# Editing an antibody Fv against a HigA family antidote protein

The target was a HigA family addiction module antidote protein from Alphaproteobacteria.

Target sequence: MRMMADQRDFPPLKPGIFLRDRVLRRPGSRITQEALADALDVSRFTVNQIVNGHRAITADMAVRLAFVLGTSPDLWLDMQKRVDLFEAGRRLAHEMPKLVKLRREEAQPFISGD

Starting Fv, numbered sequentially along each chain: VH: QVQLQQSDAELVKPGASVKISCKASGYTSIINLMHWVKQKPEQGLEWIGYILIRTGFTKYNEKFKGKATLTADKSSSTAYMQLNSLTSEDSAVYFCKMYPHDYWGQGTTLTVSS VL: DIVMTQSQKFMSTSLGNRVSVTCKASQNIDDALAWFQQKPGQSPKTLIYSASKRHSGVPDRFTGSGSGTDFTLTINNVQSEDLAEYFCQQRFNSVKTFGGGTKLEIK

Predicted structure:
Amino acid sequence: MRMMADQRDFPPLKPGIFLRDRVLRRPGSRITQEALADALDVSRFTVNQIVNGHRAITADMAVRLAFVLGTSPDLWLDMQKRVDLFEAGRRLAHEMPKLVKLRREEAQPFISGD
Amino acid sequence: QVQLQQSDAELVKPGASVKISCKASGYTSIINLMHWVKQKPEQGLEWIGYILIRTGFTKYNEKFKGKATLTADKSSSTAYMQLNSLTSEDSAVYFCKMYPHDYWGQGTTLTVSS
Amino acid sequence: DIVMTQSQKFMSTSLGNRVSVTCKASQNIDDALAWFQQKPGQSPKTLIYSASKRHSGVPDRFTGSGSGTDFTLTINNVQSEDLAEYFCQQRFNSVKTFGGGTKLEIK
Repeated sequence: MRMMADQRDFPPLKPGIFLRDRVLRRPGSRITQEALADALDVSRFTVNQIVNGHRAITADMAVRLAFVLGTSPDLWLDMQKRVDLFEAGRRLAHEMPKLVKLRREEAQPFISGD
Repeated sequence: QVQLQQSDAELVKPGASVKISCKASGYTSIINLMHWVKQKPEQGLEWIGYILIRTGFTKYNEKFKGKATLTADKSSSTAYMQLNSLTSEDSAVYFCKMYPHDYWGQGTTLTVSS
Repeated sequence: DIVMTQSQKFMSTSLGNRVSVTCKASQNIDDALAWFQQKPGQSPKTLIYSASKRHSGVPDRFTGSGSGTDFTLTINNVQSEDLAEYFCQQRFNSVKTFGGGTKLEIK
């Protein structure tokens, strides 16, 4: 799996942006940030930060969203996982040469992963 | 498109309880907050609280805690408001309103008379 | 609680005129404001949500403006059927509050 090359050039969609564009701004939707905040039992500020991409979706929030919207919590956490891996890879870019050496040794033939 | 049908007017004695219903149809939103509003003659509108029909989650105006109890039956899309320990101050028209669609019920007149 | 103030209780106008109903919030509520119209003996009808977005079926002569603390409902080309009371409501936090209302009369 080529984690760094695919993710570095095109950042993954943040789950908060998906929520904004596919749920709140869906044609025919009347759902406002305050209605969503009320349903989730969180502050309007928290919803605003999520839908503008400034706040990550935690496991707690994923469960709340799943309950309120009728989705699985995995929908939200899978998107957040992709974001987290992309951002971690970018932060660690200056250390990747050292990690590449260790990964070549770890990826010796016939080692099964999870 | 959204229609809210409230139960008929009530005439009750002081000290009694009453349960007002609000049946919703024609909505397409996945977030449905049923709000309840009190209006006395020549007075403004007072927000009582809301219930999220999908989950049963409630929020109350502090003024109405102990006076009003909100419940819902999601299989019939019906919200209920029970008013306890009625006095003449509870005589009013009570509206349900579904948010975020912002459609109002026709109102239920409650008269508390000795 | 966020207090919503409609400073004018009554307004009079003539057919065809432009009128403005104001609503002031005791704190910043962003655009989380709705306007309702209530004709005598009827339930309220939603005109505007999110400060400026018209509800379904509401004529173009009704416009909402403002954000933060100061909000205005403007009725252009007033018609006889606009004789009503107009209320604002904030939806910024979980505890919702209404303005005291403004009755519009036609001379």

All structures, and all effects of edits on binding, were computed rather than measured.

## Heavy-chain CDR-H2

The first mutant combined heavy-chain L52F and F57L. Leu52 had rested against target Ala39, and Phe57 against target Asp41. The prediction for the pair: a better binder.

Phe52 kept Ala39 and also reached target Val68, while Leu57 still met Asp41. Nearby, heavy-chain Arg54 settled against Val68, and heavy-chain Ile31 lost target Leu69. The larger ring at 52 may have covered this nonpolar patch more fully, though neither edit was tested alone. Both entered the parent sequence.

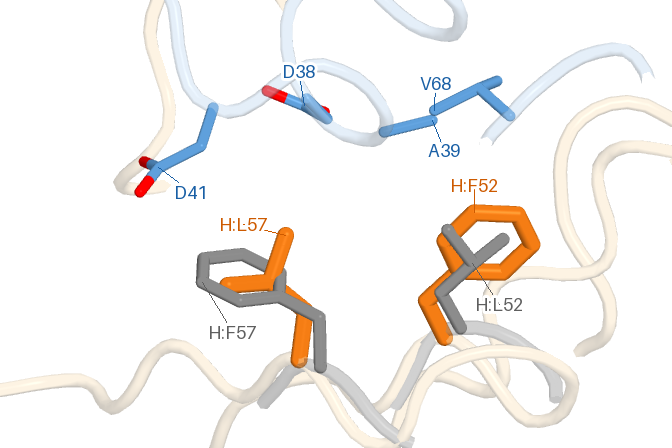
Heavy-chain L52F and F57L near target Ala39, Asp41 and Val68, with old side chains gray, new ones orange and target residues blue. In every panel, a dashed line is a polar contact in that particular model; a bond that most other predictions lack is treated as absent in the text.

Heavy-chain Y50R replaced a ring lying against target Asp38, while light-chain R54P changed a CDR-L2 residue with no lasting target contact. For this binder, the edits were predicted to hinder binding severely. No reliable complex emerged, so the cause was uncertain. Arginine might seem a natural partner for aspartate, but it lacks tyrosine's aromatic face, and proline could have distorted CDR-L2.

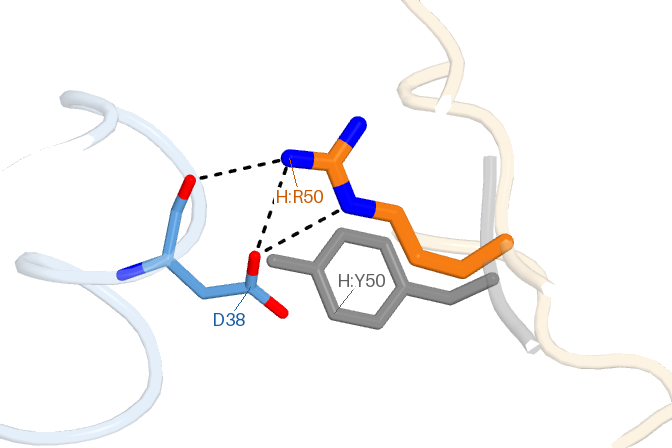
Heavy-chain Y50R beside target Asp38.

Heavy-chain R54I came with light-chain S94N. Arg54 had hydrogen-bonded to the backbone of target Phe67 and Val68, whereas Ser94 only grazed target Asp38. The binder bearing both fell far short of the parent sequence in predicted binding and could not be placed with confidence. Isoleucine's side chain cannot donate hydrogen bonds, so an anchor was probably lost.

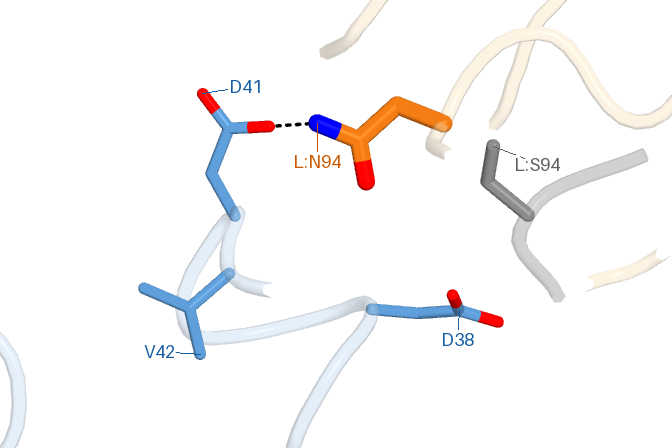
Light-chain S94N near target Asp38, Asp41 and Val42.

Heavy-chain K59N changed the lysine salt-bridged to target Asp41, and light-chain R91Y changed a CDR-L3 arginine that brushed target Glu34. The computed outcome for target engagement was a large loss, with no dependable binding geometry. Each edit removed a positive charge facing an acidic residue, which likely weakened the attraction.

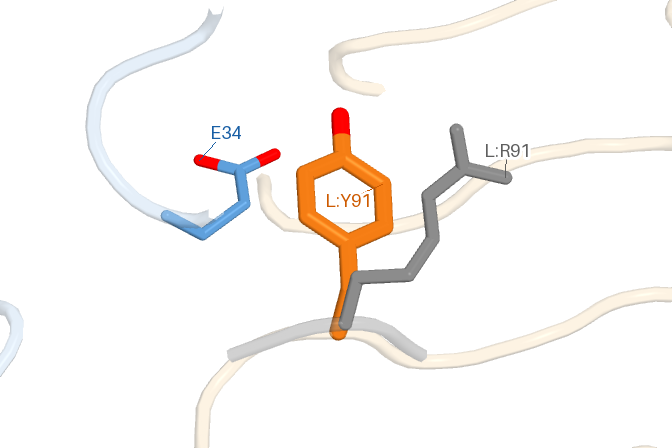
Light-chain R91Y near target Glu34, overlaid on the parent's pose.

## Around target Glu34, Ala35 and Arg44

Heavy-chain Y99E, in CDR-H3, was paired with light-chain V95P, in CDR-L3. Tyr99 had hydrogen-bonded to target Thr32 and leaned on Ala35, while Val95 made no consistent contact. This mutant was predicted to be affinity-enhancing.

Glu99 kept Ala35 but lost the hydrogen bond and sat near the like-charged target Asp38, so its own contacts did not explain the gain. Light-chain Ala32 took over from Asp30 in packing against target Arg44, and light-chain Arg91 closed onto target Glu34. Proline may have shaped CDR-L3 favorably, but the edits could not be separated. Both were carried forward.

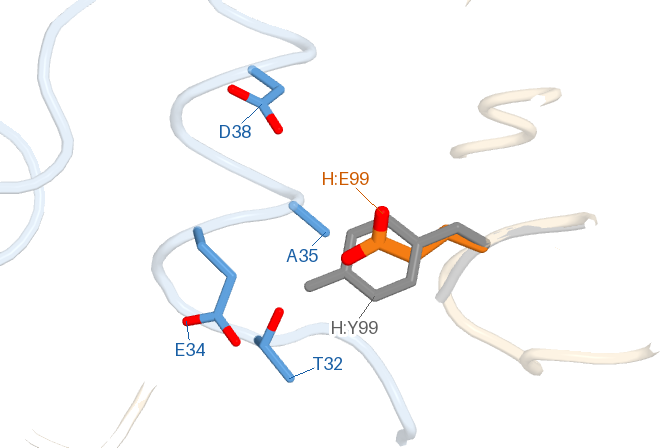
Heavy-chain Y99E among target Thr32, Glu34, Ala35 and Asp38.

Light-chain D30S and F92L both altered partners of target Arg44, which had formed a salt bridge with Asp30 and lain against Phe92. In the model, they seemed to diminish affinity sharply, leaving the pose unresolved. Arginine pairs well with both carboxylates and aromatic rings, and either loss could have been responsible.

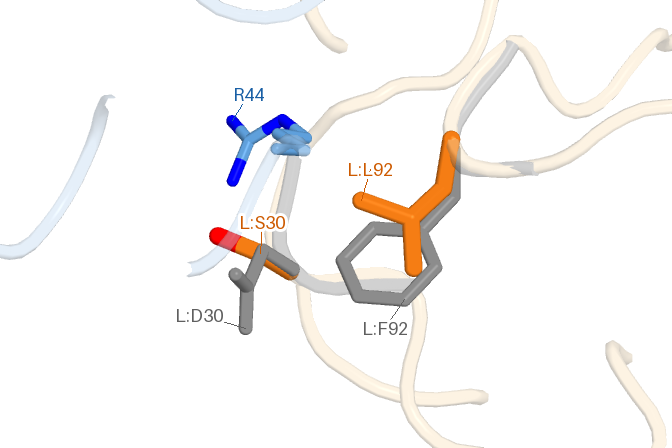
Light-chain D30S and F92L around target Arg44, overlaid on the parent's pose.

Heavy-chain L33G removed a CDR-H1 side chain that covered target Ala35, and light-chain F92R replaced the ring beside target Arg44. The computed verdict: a much worse binder, with no trustworthy placement. Glycine probably left a gap over the target helix, and the new arginine may have repelled Arg44.

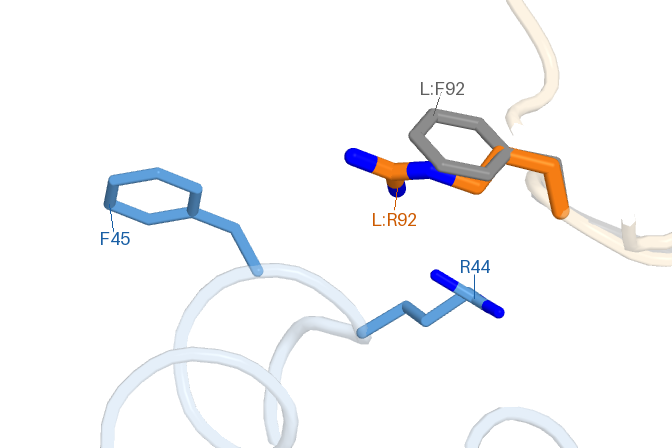
Light-chain F92R near target Arg44 and Phe45, overlaid on the parent's pose.

Light-chain D31E and R91F followed. Asp31 had formed a salt bridge with target Arg44 while lying near target Glu34, against which Arg91 rested. The pair was expected to hinder binding greatly, and its contacts could not be established. Phenylalanine offered no charge to complement Glu34, and the longer glutamate may have fitted poorly.

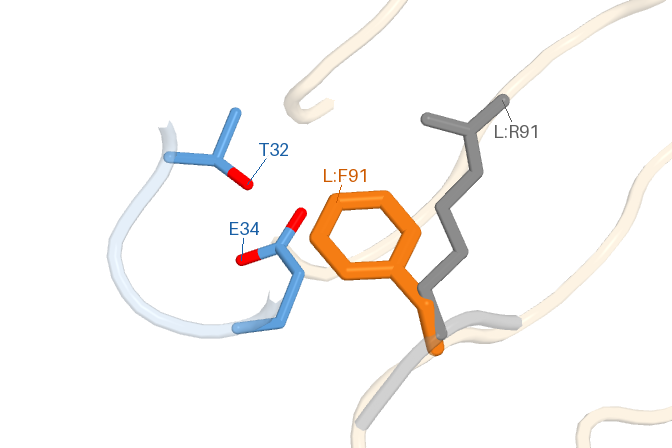
Light-chain R91F near target Thr32 and Glu34, overlaid on the parent's pose.

## CDR-H3 and the target's Arg30 loop

Heavy-chain T55V and P100M changed a threonine touching target Phe67 and a proline nestled against target Arg30 and Ile31. In the calculations, this mutant underperformed the parent sequence by a wide margin. Val55 and Met100 kept the same partners, so the contacts offered no explanation. Proline's rigidity or threonine's hydroxyl may have supported loop shape.

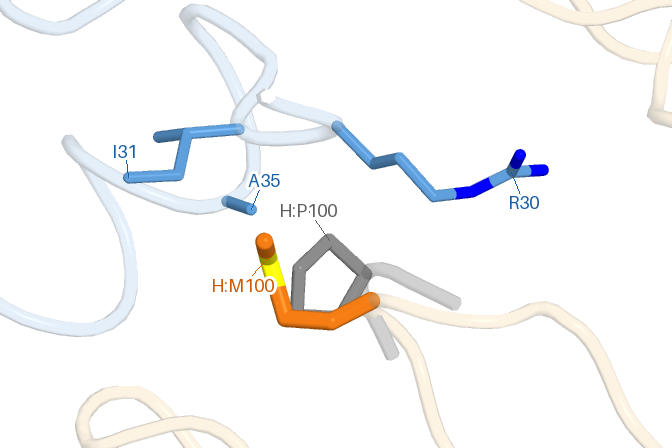
Heavy-chain P100M near target Arg30, Ile31 and Ala35.

Heavy-chain K59E reversed the charge paired with target Asp41, and heavy-chain H101N changed a residue that skimmed target Arg30. The predicted result for engagement was a steep loss, without a credible complex. Repulsion between Glu59 and Asp41 was a plausible cause, consistent with the mutant containing K59N.

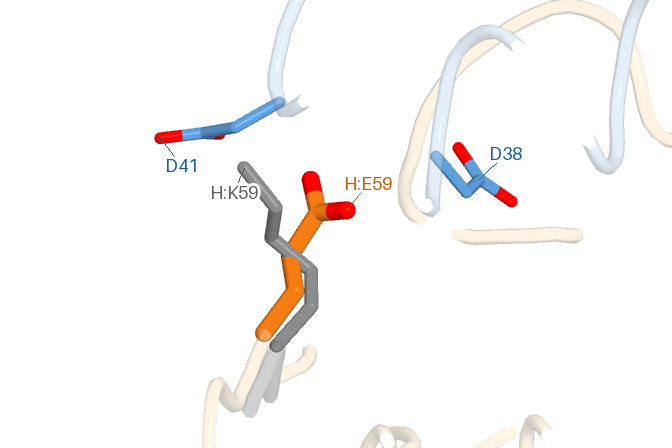
Heavy-chain K59E near target Asp38 and Asp41.

Heavy-chain H101Q and light-chain S56Q placed glutamines at two positions in only glancing contact with target Arg30. The computation classed this mutant as affinity-enhancing.

Gln101 hydrogen-bonded through its backbone to Arg30, while Gln56 remained peripheral. Light-chain Arg91 gained a salt bridge with target Glu34, and heavy-chain Glu99 drew away from target Ala35. Since neither new bond used a glutamine side chain, a small resettling of the interface seemed likely. Both edits joined the parent sequence.

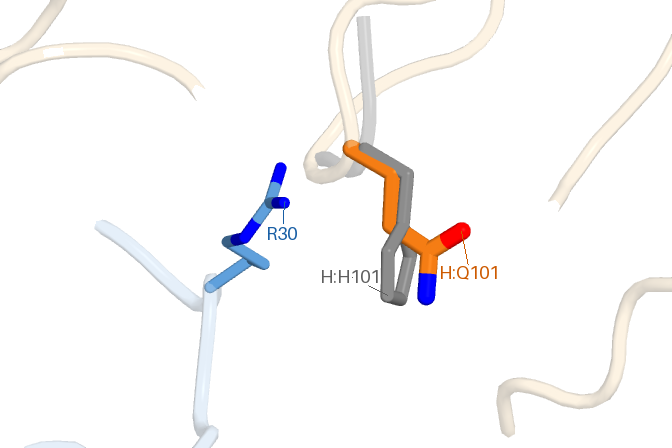
Heavy-chain H101Q beside target Arg30.

## Charged contacts and their neighbors

Light-chain R91Y and F92I changed adjacent residues, the first now salt-bridged to target Glu34 and the second lying against target Arg44. Together they appeared to reduce modelled affinity drastically, and no convincing pose was found. As in earlier mutants at these positions, losing the charge at 91 or the ring at 92 could have accounted for it.

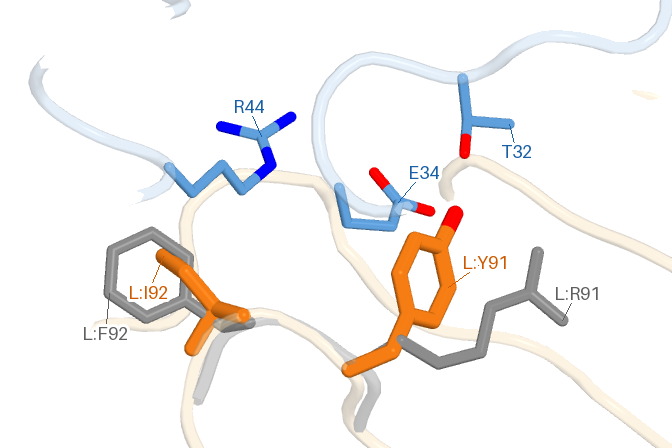
Light-chain R91Y and F92I near target Thr32, Glu34 and Arg44, overlaid on the parent's pose.

Heavy-chain K59Y and P100Y put tyrosines in place of the lysine paired with target Asp41 and the proline against target Arg30 and Ile31. The prediction: a far weaker binder, of uncertain orientation. Tyrosine could supply neither the salt bridge nor proline's backbone constraint, and either might have mattered.

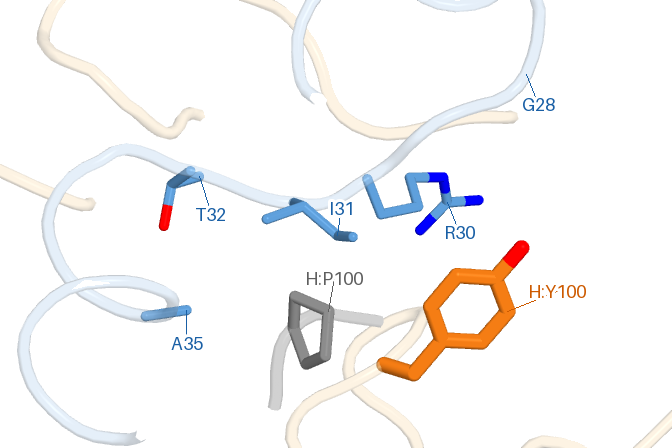
Heavy-chain P100Y near target Arg30, Ile31, Thr32 and Ala35, overlaid on the parent's pose.

Light-chain D30N neutralized a salt-bridge partner of target Arg44, while light-chain Y49P replaced a framework ring touching target Arg30 and Thr32. These edits were computed to hinder binding badly, with no clear bound arrangement. Asparagine, like serine before it, lacked the charge at 30, and proline may have disturbed the framework as well as removing the ring.

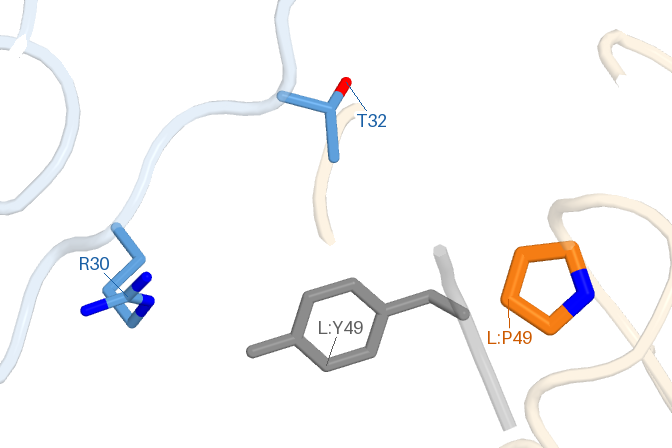
Light-chain Y49P near target Arg30 and Thr32.

## Across the target's helices

Heavy-chain F52N and L57P revisited the ring on target Ala39 and Val68 and the leucine on target Asp41. The binder bearing them was predicted to underperform the parent sequence. Asn52 only brushed Ala39, and Pro57 had no stable contact. Reduced nonpolar coverage was the likely cost, in keeping with the earlier gain when position 52 reached Val68.

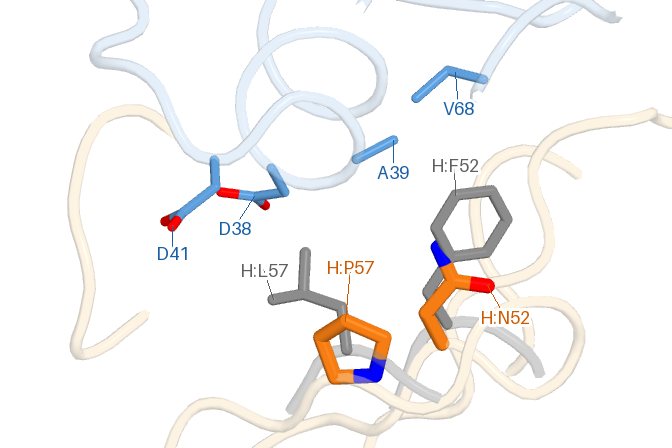
Heavy-chain F52N and L57P near target Ala39, Asp41 and Val68.

Heavy-chain I30L reshaped a CDR-H1 contact with target Leu69, and light-chain R91F replaced the arginine paired with target Glu34. The expected outcome for engagement was a large loss, and the complex could not be modelled reliably. Because I30L was conservative, suspicion fell on the missing charge, although altered branching could also have contributed.

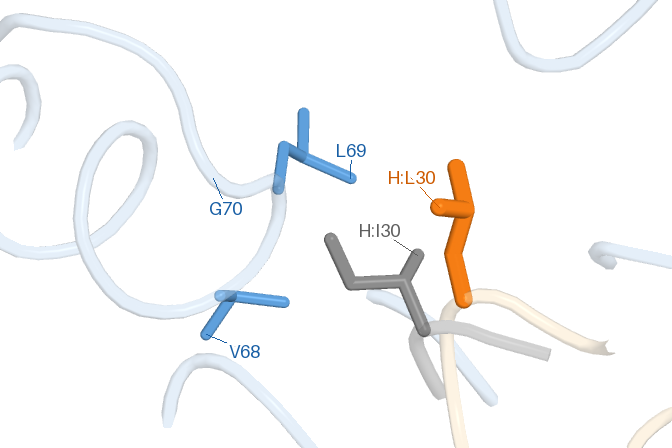
Heavy-chain I30L near target Val68, Leu69 and Gly70, overlaid on the parent's pose.

Heavy-chain Y50H accompanied light-chain D31E. Tyr50 had lain against target Asp38 and hydrogen-bonded to its backbone, while Asp31 paired with target Arg44 close to Glu34. This mutant was predicted to be strongly affinity-lowering.

His50 still touched Asp38, now joined by heavy-chain Leu33, but lost the hydrogen bond. Glu31 kept its salt bridge. However, heavy-chain Lys59 and light-chain Arg91 lost theirs with target Asp41 and Glu34, suggesting that modest changes in side-chain size had shifted the wider interface.

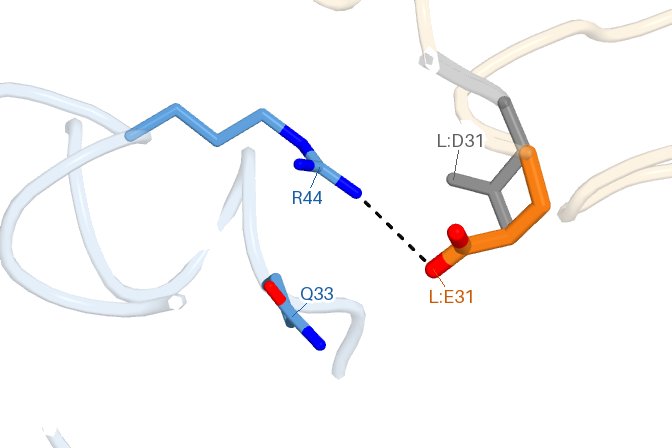
Light-chain D31E near target Gln33 and Arg44.

## The whole interface

The best design carried heavy-chain L52F, F57L, Y99E and H101Q with light-chain S56Q and V95P. It was predicted to bind far better than the starting Fv, through a confidently modelled interface.

Final sequence: VH: QVQLQQSDAELVKPGASVKISCKASGYTSIINLMHWVKQKPEQGLEWIGYIFIRTGLTKYNEKFKGKATLTADKSSSTAYMQLNSLTSEDSAVYFCKMEPQDYWGQGTTLTVSS VL: DIVMTQSQKFMSTSLGNRVSVTCKASQNIDDALAWFQQKPGQSPKTLIYSASKRHQGVPDRFTGSGSGTDFTLTINNVQSEDLAEYFCQQRFNSPKTFGGGTKLEIK

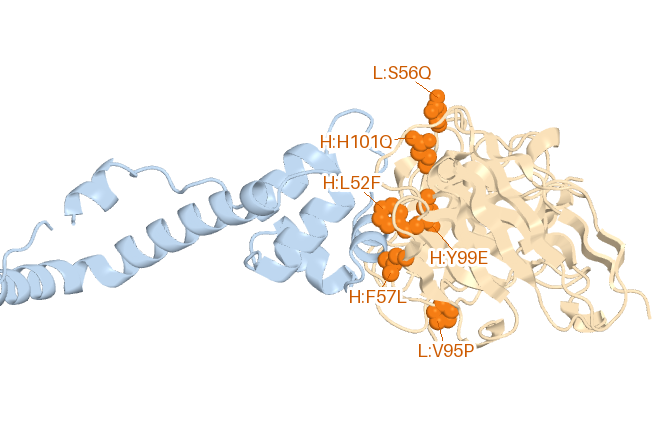
The final complex, with the target pale blue, the binder pale orange and side chains that differ from the start as orange spheres.

The predictions favored a binder that matched the target's charges. Heavy-chain Lys59 and light-chain Arg91 and Lys96 met target Asp41, Glu34 and Asp38, respectively. Target Arg44 was held by two short acidic side chains and a ring: light-chain Asp30, Asp31 and Phe92.

They also favored nonpolar cover over target Ala35, Leu36, Ala39, Val68 and Leu69, supplied by heavy-chain Ile30, Ile31, Leu33 and Phe52, with heavy-chain Tyr50 and Arg54 hydrogen-bonding to the target backbone. The target's Arg30 loop was met by heavy-chain Pro100 and Gln101 and light-chain Tyr49 and His55.

The models argued against removing salt-bridge charges, placing aromatics at light-chain 91, giving up the ring at light-chain 92, or replacing heavy-chain Tyr50 or Pro100. Because every mutant carried two edits, each single-position preference remained an inference.